The target, a 2EXR domain-containing protein from Mycosphaerellaceae (possibly one domain of it), had this sequence: MATFTCLPTELRLAIWQYSMPEPRNLILTWTGDDFKSNTPPPYVAHICHEAREEALKQYELTFAARGRRARVLFDFSKDTLYITDDALIMLTPKTLSRIQKLKHFRNDSFMAQKCSS

The starting 71-residue minibinder had this sequence: LEELLRIIKKLVEIAEKNKGDKELHKEIYIFAEILMEVLYRNMRRNPNYDEKVVRKIMEKYYEIVRIIRSN

Predicted starting complex, target first:
């Protein structure tokens, strides 16, 4: 991963912050033992350590099965979660209550009721 | 887009003031490329973008390339 040290720090941080994506539609599914995001992570989070640190001020690593490391970046205030029935039932009540924009995918298991919009 | 223009203008200024610093110029070029990707993403999402501002941003990017390639 590249290291950037030549430009003034304030300018580098401004570029990382401006490079954050607009609100995303994150598609979350269940593999049978963990959550899986079918939506690319914010590009800025993978450029370098400095860029990732700025991304983590806006995005939170979340959506992990018990005992697994959280690997999905999500902005609870801006992103919309699109989720399948089998993934929805695996969310903890605490995590589910934090999601402001949720849309349910229909699949071949069960119909899940839509959370408040 | 005005913030993007402000940022890329600062990159041009820094490149001009430090013409002998090849490591700095490599870094400036990489950041300019990142900013162009952001510009294109914004244009796709907002088709009613201000064409004058976009043109100014693109001109500054080409200015950076010219400065870096000069010797």
């Amino acid at each position: 991963m590249a290291t950037f040290t030549c430009l003034p720090t304030e300018l580098r941080l401004a570029i990382w912050q401006y490079s954050m994506p607009e609100p995303r539609n994150l598609i979350l599914t269940w593999t049978g033992d963990d959550f899986k995001s079918n939506t690319p992570p914010p590009y800025v989070a993978h450029i370098c350590h400095e860029a990732r640190e700025e991304a983590l001020k806006q995005y939170e690593l979340t959506f992990a099965a018990r005992g697994r490391r959280a690997r999905v970046l999500f902005d609870f205030s801006k992103d919309t979660l699109y989720i399948t029935d089998d993934a929805l039932i695996m969310l903890t009540p605490k995590t589910l209550s934090r999601i402001q924009k949720l849309k349910h995918f229909r699949n071949d298991s069960f119909m899940a009721q839509k959370c408040s919009s | 887009l005005e913030e993007l223009l402000r940022i890329i203008k600062k990159l041009v200024e820094i490149a001009e003031k430090n013409k002998g610093d090849k490591e700095l110029h490599k870094e400036i070029y990489i950041f300019a490329e990142i900013l162009m990707e952001v510009l294109y993403r914004n244009m796709r999402r907002n088709p009613n973008y201000d064409e004058k501002v976009v043109r100014k941003i693109m001109e500054k990017y080409y200015e950076i390339v010219r400065i870096i390639r000069s010797n």

The site comprised a target loop (T3 to P8), a helical stretch bearing L11, R12, I15, W16, Y18 and S19, a second loop containing E22 and P23, and the helical residues Y43 and I47. Binder helix 1 lay against target L7, L11, I15 and Y18, while helix 2 ran from the first loop to the second. All structures and outcomes here came from prediction, so effects on binding are presumably reasonable estimates rather than measurements.

Round 1 introduced L4→A and I30→F into the starting binder, where L4 touched target Y18 and I30 touched target F4. The variant scored far above the start and became the parent sequence, the best design so far and the basis for further mutations. Both new residues kept the same partners. Binder I34, L35 and E37 gained contacts with target I47, Y18 and Y43, respectively, while binder R41 lost a hydrogen bond to the target S19 backbone. Aromatic packing on target F4 and reduced bulk beside Y18 may have seated the helices better, but neither mutation was tested alone.

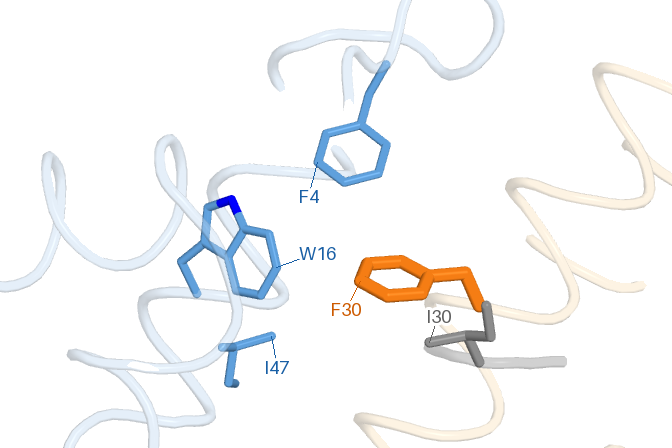
Binder I30→F is shown with target F4, W16 and I47, with the old side chain gray, the new one orange and target residues blue. Here and below, any dashes link polar atoms that lie close in one sampled model; the text goes by what most predictions agree on, which may be fewer bonds.

Round 2 combined F30→Y, which altered the ring against target F4, with I34→N, at a contact with target I47. This pair scored far below the parent sequence, and the binder could not be placed reliably. Both mutations brought polar groups to a hydrophobic surface, where burial without hydrogen-bond partners would probably be costly.

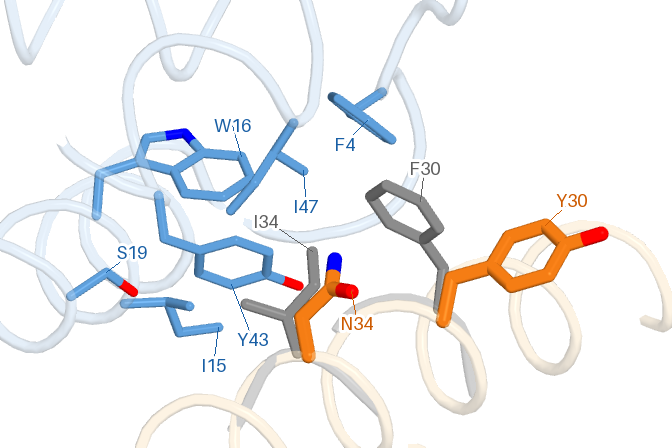
Binder I34→N and F30→Y are overlaid on the parent pose near target F4, W16 and I47.

In round 3, K10→A shortened a side chain lying on target L11, and I34→F enlarged the one on target I47. The result scored below the parent sequence. A10 still met target L11, and F34 spread across target I15, W16, S19, Y43 and I47, but binder E37, V38 and R41 all lost target Y43. The ring may have made its contacts at the expense of its neighbours.

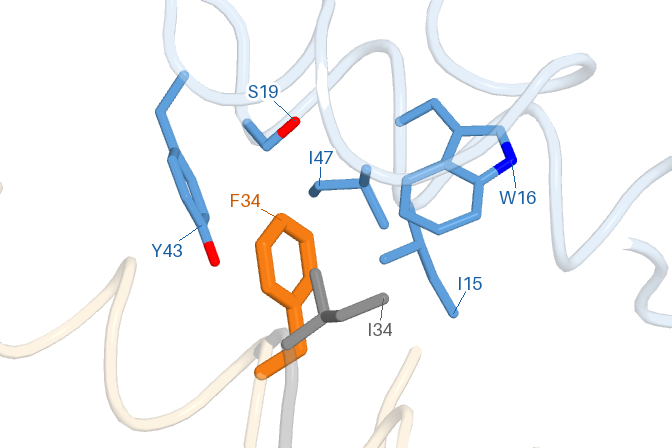
Binder I34→F is shown among target I15, W16, S19, Y43 and I47.

Round 4 tested E3→D, E27→A and L39→F. Binder E3 rested on target Y18, which L39 only grazed, while E27 lay against target F4, C6 and L7 and hydrogen-bonded to the backbone of T5, C6 and L7. Together the mutations scored below the parent sequence. A27 touched only target T3, and D3 and F39 scarcely reached target Y18. A carboxylate can accept hydrogen bonds from successive backbone amides, so its removal was a plausible cause, although not an isolated one.

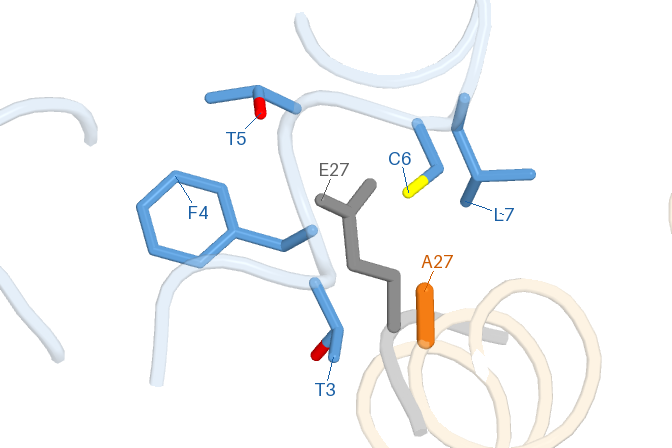
Binder E27→A is shown beside the target loop from T3 to L7.

Round 5 paired E3→V with V38→W. Both original residues touched target Y18, and V38 also met target S19 and Y43. The design scored below the parent sequence. V3 kept its partner, and W38 hydrogen-bonded to the target Y18 backbone but lacked the Y43 contact. Binder L35 also lost target Y18, suggesting that the large indole disturbed nearby packing.

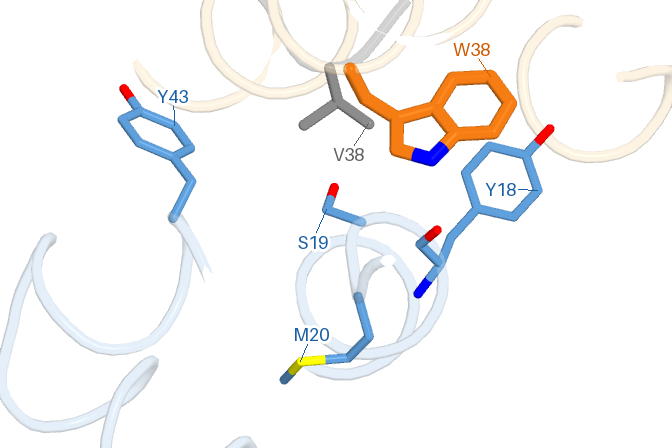
Binder V38→W is shown with target Y18, S19, M20 and Y43.

The mutations in round 6 were A4→F, E27→K and R41→M, at positions contacting target Y18, the F4 to L7 loop and Y43, respectively. The variant scored far below the parent sequence, with no dependable binding arrangement. Lysine cannot accept the hydrogen bonds that glutamate did, although added bulk at binder position 4 or the loss of R41 could also have contributed.

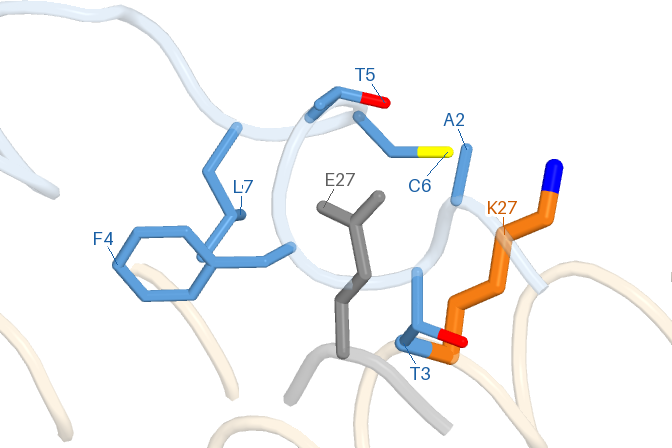
Binder E27→K is shown beside target residues A2 to L7.

Round 7 trimmed the binder through L24→V, V38→A and R45→A. L24 had touched target C6 and L7, V38 had touched target Y18, S19 and Y43, and R45 had only brushed target E22. The variant scored about level with the parent sequence, which was retained. V24 kept target C6, and A38 kept target Y18 and S19. The lost contacts apparently mattered little here, unless opposing effects cancelled.

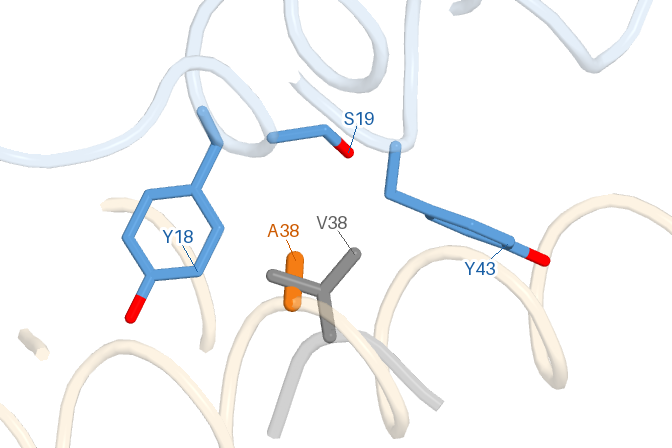
Binder V38→A is shown with target Y18, S19 and Y43.

In round 8, E27→W replaced the loop-binding glutamate, and F31→Y added a hydroxyl to a ring surrounded by target F4, L7, R12, I15 and W16. This combination scored below the parent sequence. W27 found no stable partner, binder Y31 and F30 both lacked contact with target F4, and binder L24 lost target L7. The binder's hold on the first loop seemed to have loosened, through either mutation or both.

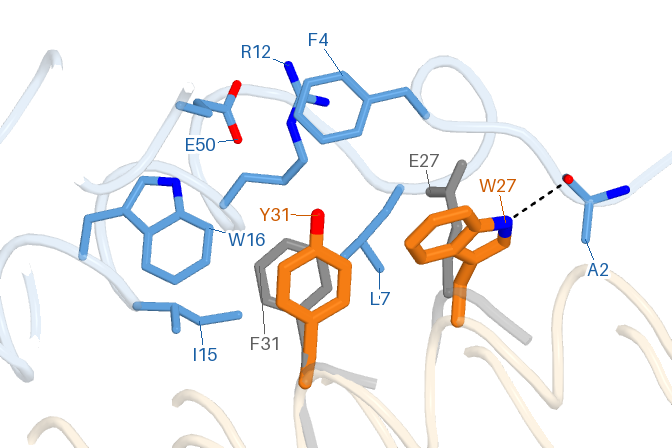
Binder F31→Y and E27→W are shown with target F4, L7, R12, I15 and W16.

Round 9 introduced E3→K, at a contact with target Y18, and I28→K, at a contact with target L7. The lysine variant scored far below the parent sequence, and its position on the target was uncertain. A charge beside hydrophobic target L7 may have been unfavorable, but its effect could not be separated from the charge reversal at binder position 3.

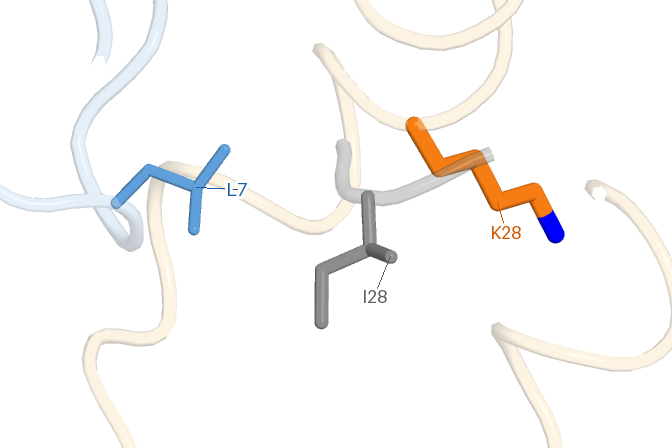
Binder I28→K is overlaid on the parent pose beside target L7.

Round 10 applied F31→L to the ring nestled among target F4, L7, R12, I15 and W16, and V38→S to the contact with target Y18, S19 and Y43. These mutations scored far below the parent sequence. L31 no longer reached target F4, and binder E27 lost its hydrogen bonds to target T5 and C6. S38 hydrogen-bonded to target S19 but lost Y43. Since alanine had been tolerated at position 38, losing the ring was the likelier cause, though serine's polarity may have added a cost.

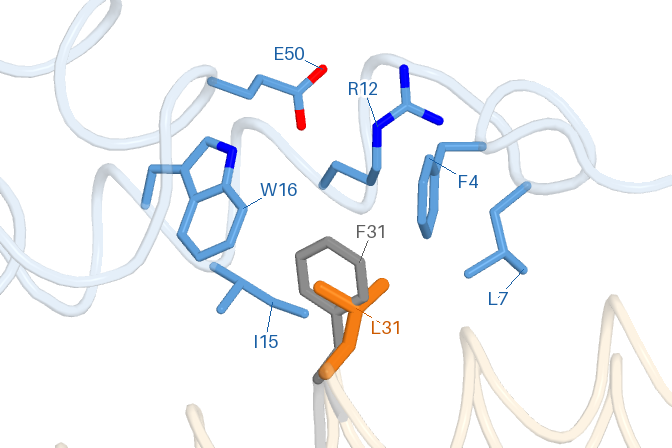
Binder F31→L is shown among target F4, L7, R12, I15 and W16.

Round 11 brought together L24→V, next to target C6 and L7, and F31→Y, in the pocket between target F4 and W16. The pair scored below the parent sequence. V24 made only marginal contact with target C6, and Y31 again lost target F4 while keeping its other partners. The tolerance of L24→V in round 7 pointed toward the tyrosine, whose hydroxyl may fit poorly in this largely nonpolar pocket.

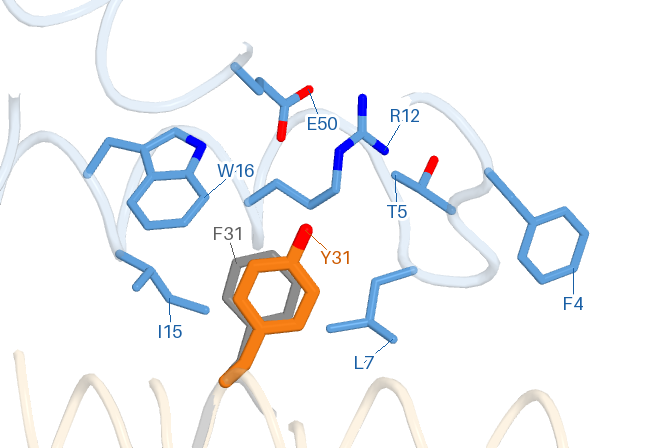
Binder F31→Y is shown with target F4, L7, R12, I15, W16 and E50.

In round 12, I28→V, I34→T and E37→P changed residues touching target L7, I47 and Y43, respectively. The design scored below the parent sequence. V28 and T34 only skimmed the target, P37 made no lasting contact, and binder V38 and R41 lost target Y43. Reduced hydrophobic packing and a proline within helix 2 probably outweighed a new salt bridge between binder R45 and target E22.

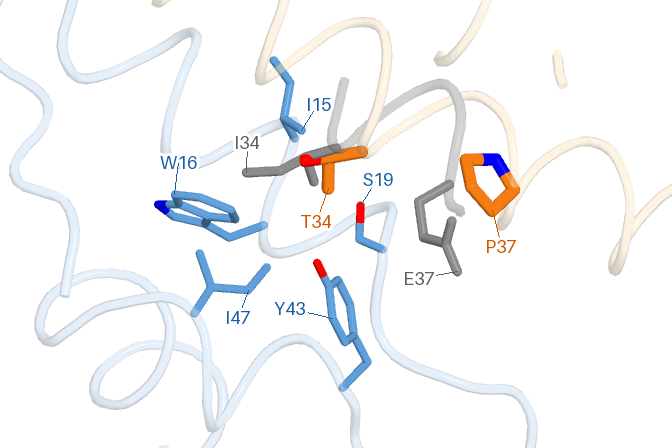
Binder I34→T and E37→P are shown with target I15, W16, S19, Y43 and I47.

Round 13 combined L24→V with E27→I, both at residues lying against target C6 and L7. The variant scored below the parent sequence. V24 retained target C6, and I27 touched target A2, T3, F4, C6 and L7 without hydrogen bonding. Given round 7 and the other replacements of binder E27, broader packing appeared to be a poor substitute for bonds to the loop backbone.

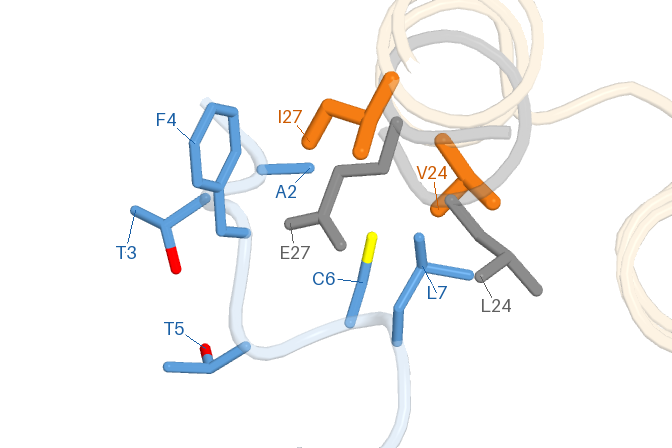
Binder E27→I and L24→V are shown along target residues A2 to L7.

Round 14 tested I7→V and N42→R. Binder I7 sat against target A14 and I15, whereas N42 hardly reached target Y18. This design scored above the parent sequence and replaced it. V7 contacted target L11 and I15, and R42 lay against target Y18 and hydrogen-bonded to its backbone, while binder E3 lost that tyrosine. Arginine's length suits it to packing beside a ring while donating a hydrogen bond, but the valine may also have helped.

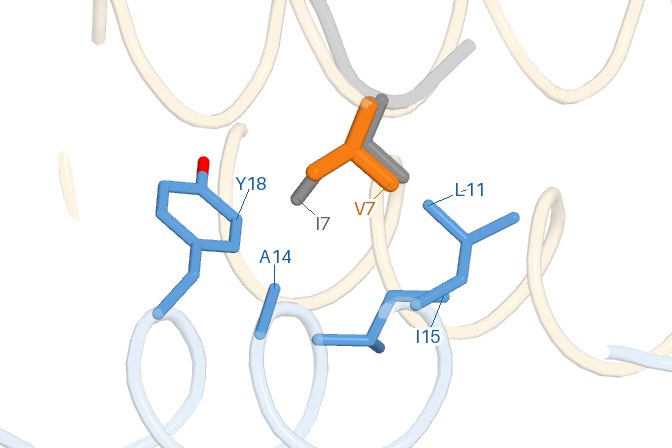
Binder I7→V is shown with target L11, A14, I15 and Y18.

Round 15 introduced L39→K and R45→G. In the new parent sequence, L39 lightly touched target Y18, and R45 hydrogen-bonded to the target P23 backbone. The variant scored below that parent. Neither new residue held a steady target contact. Possible causes included the lost bond, glycine's tendency to destabilize helices, and a charge in place of leucine.

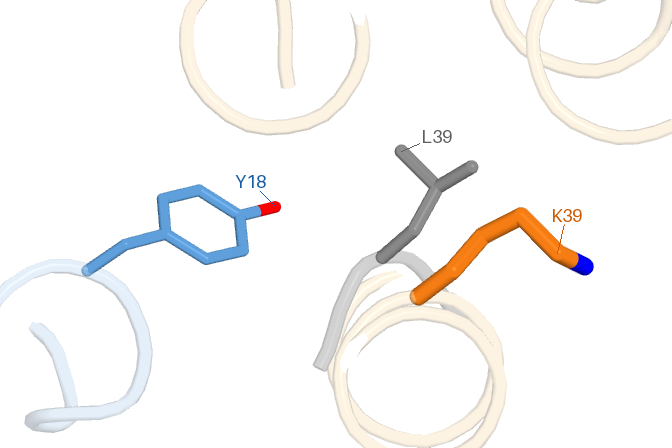
Binder L39→K is shown with target Y18.

Round 16 comprised L1→M, L24→T and I28→V. Binder L24 contacted target C6 and L7, while L1 and I28 made only glancing contact with target Y18 and L7, respectively. Scoring above the parent sequence, the variant took its place. T24 kept only target C6, and M1 and V28 remained peripheral. The contacts did not explain the gain.

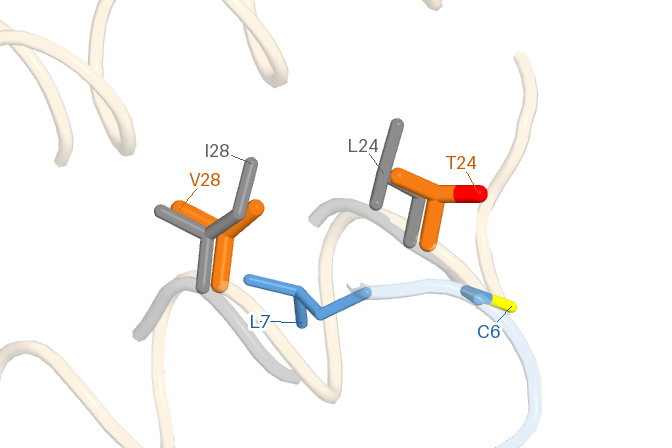
Binder L24→T and I28→V are shown beside target C6 and L7.

In round 17, L11→Y replaced a binder leucine that grazed target L7 and L11, and R42→F replaced the arginine bonded to target Y18. The result scored far below the parent sequence and gave no trustworthy pose. Phenylalanine's side chain could not supply the hydrogen bond, and tyrosine may have crowded the binder's own helices, but the two effects were not separated.

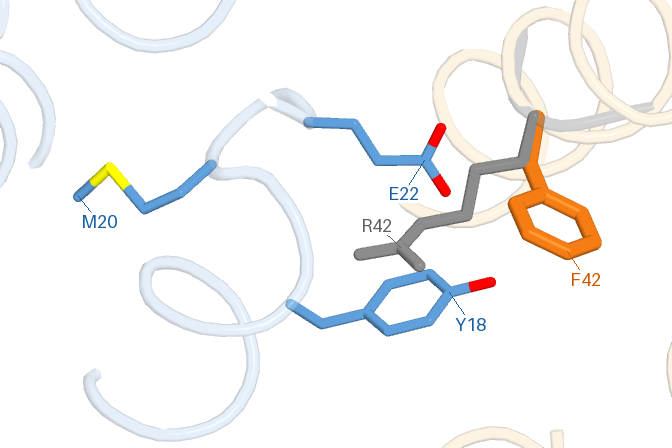
Binder R42→F is overlaid on the parent pose near target Y18, M20 and E22.

The best design overall came from round 16 and carried L1→M, L4→A, I7→V, L24→T, I28→V, I30→F and N42→R. It scored far above the start, and its interface was predicted with confidence.

Its sequence was: MEEALRVIKKLVEIAEKNKGDKETHKEVYFFAEILMEVLYRRMRRNPNYDEKVVRKIMEKYYEIVRIIRSN

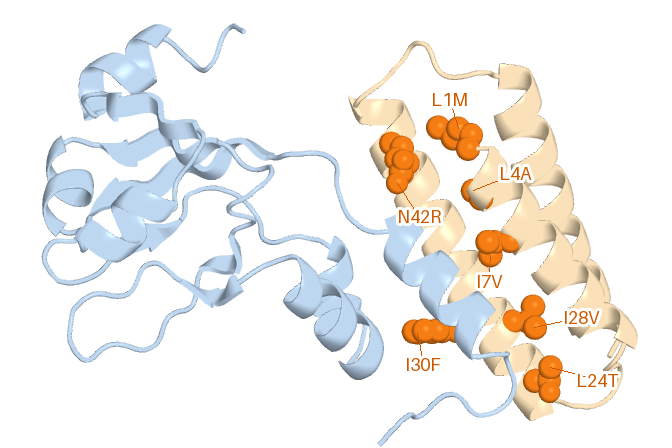
The whole final complex is shown with the target pale blue, the binder pale orange and side chains that differ from the start as orange spheres.

Overall, the predictions favored an interface carried mainly by binder helix 2. The best-supported features were glutamate at 27, hydrogen-bonded to the target T5 to L7 backbone, and phenylalanine at 31, among target F4, L7, R12, I15 and W16. With less certainty, because mutations came in groups, they favored phenylalanine at 30 against target F4, a medium aliphatic residue at 34 against target W16 and I47, and a small nonpolar residue at 38 and arginine at 42 beside target Y18. Compact side chains suited binder positions 4, 7 and 24. The predictions disfavored variants that replaced binder E27 or F31, put polar or bulky residues at 34 or 38, placed lysine beside target L7, or introduced proline or glycine into helix 2.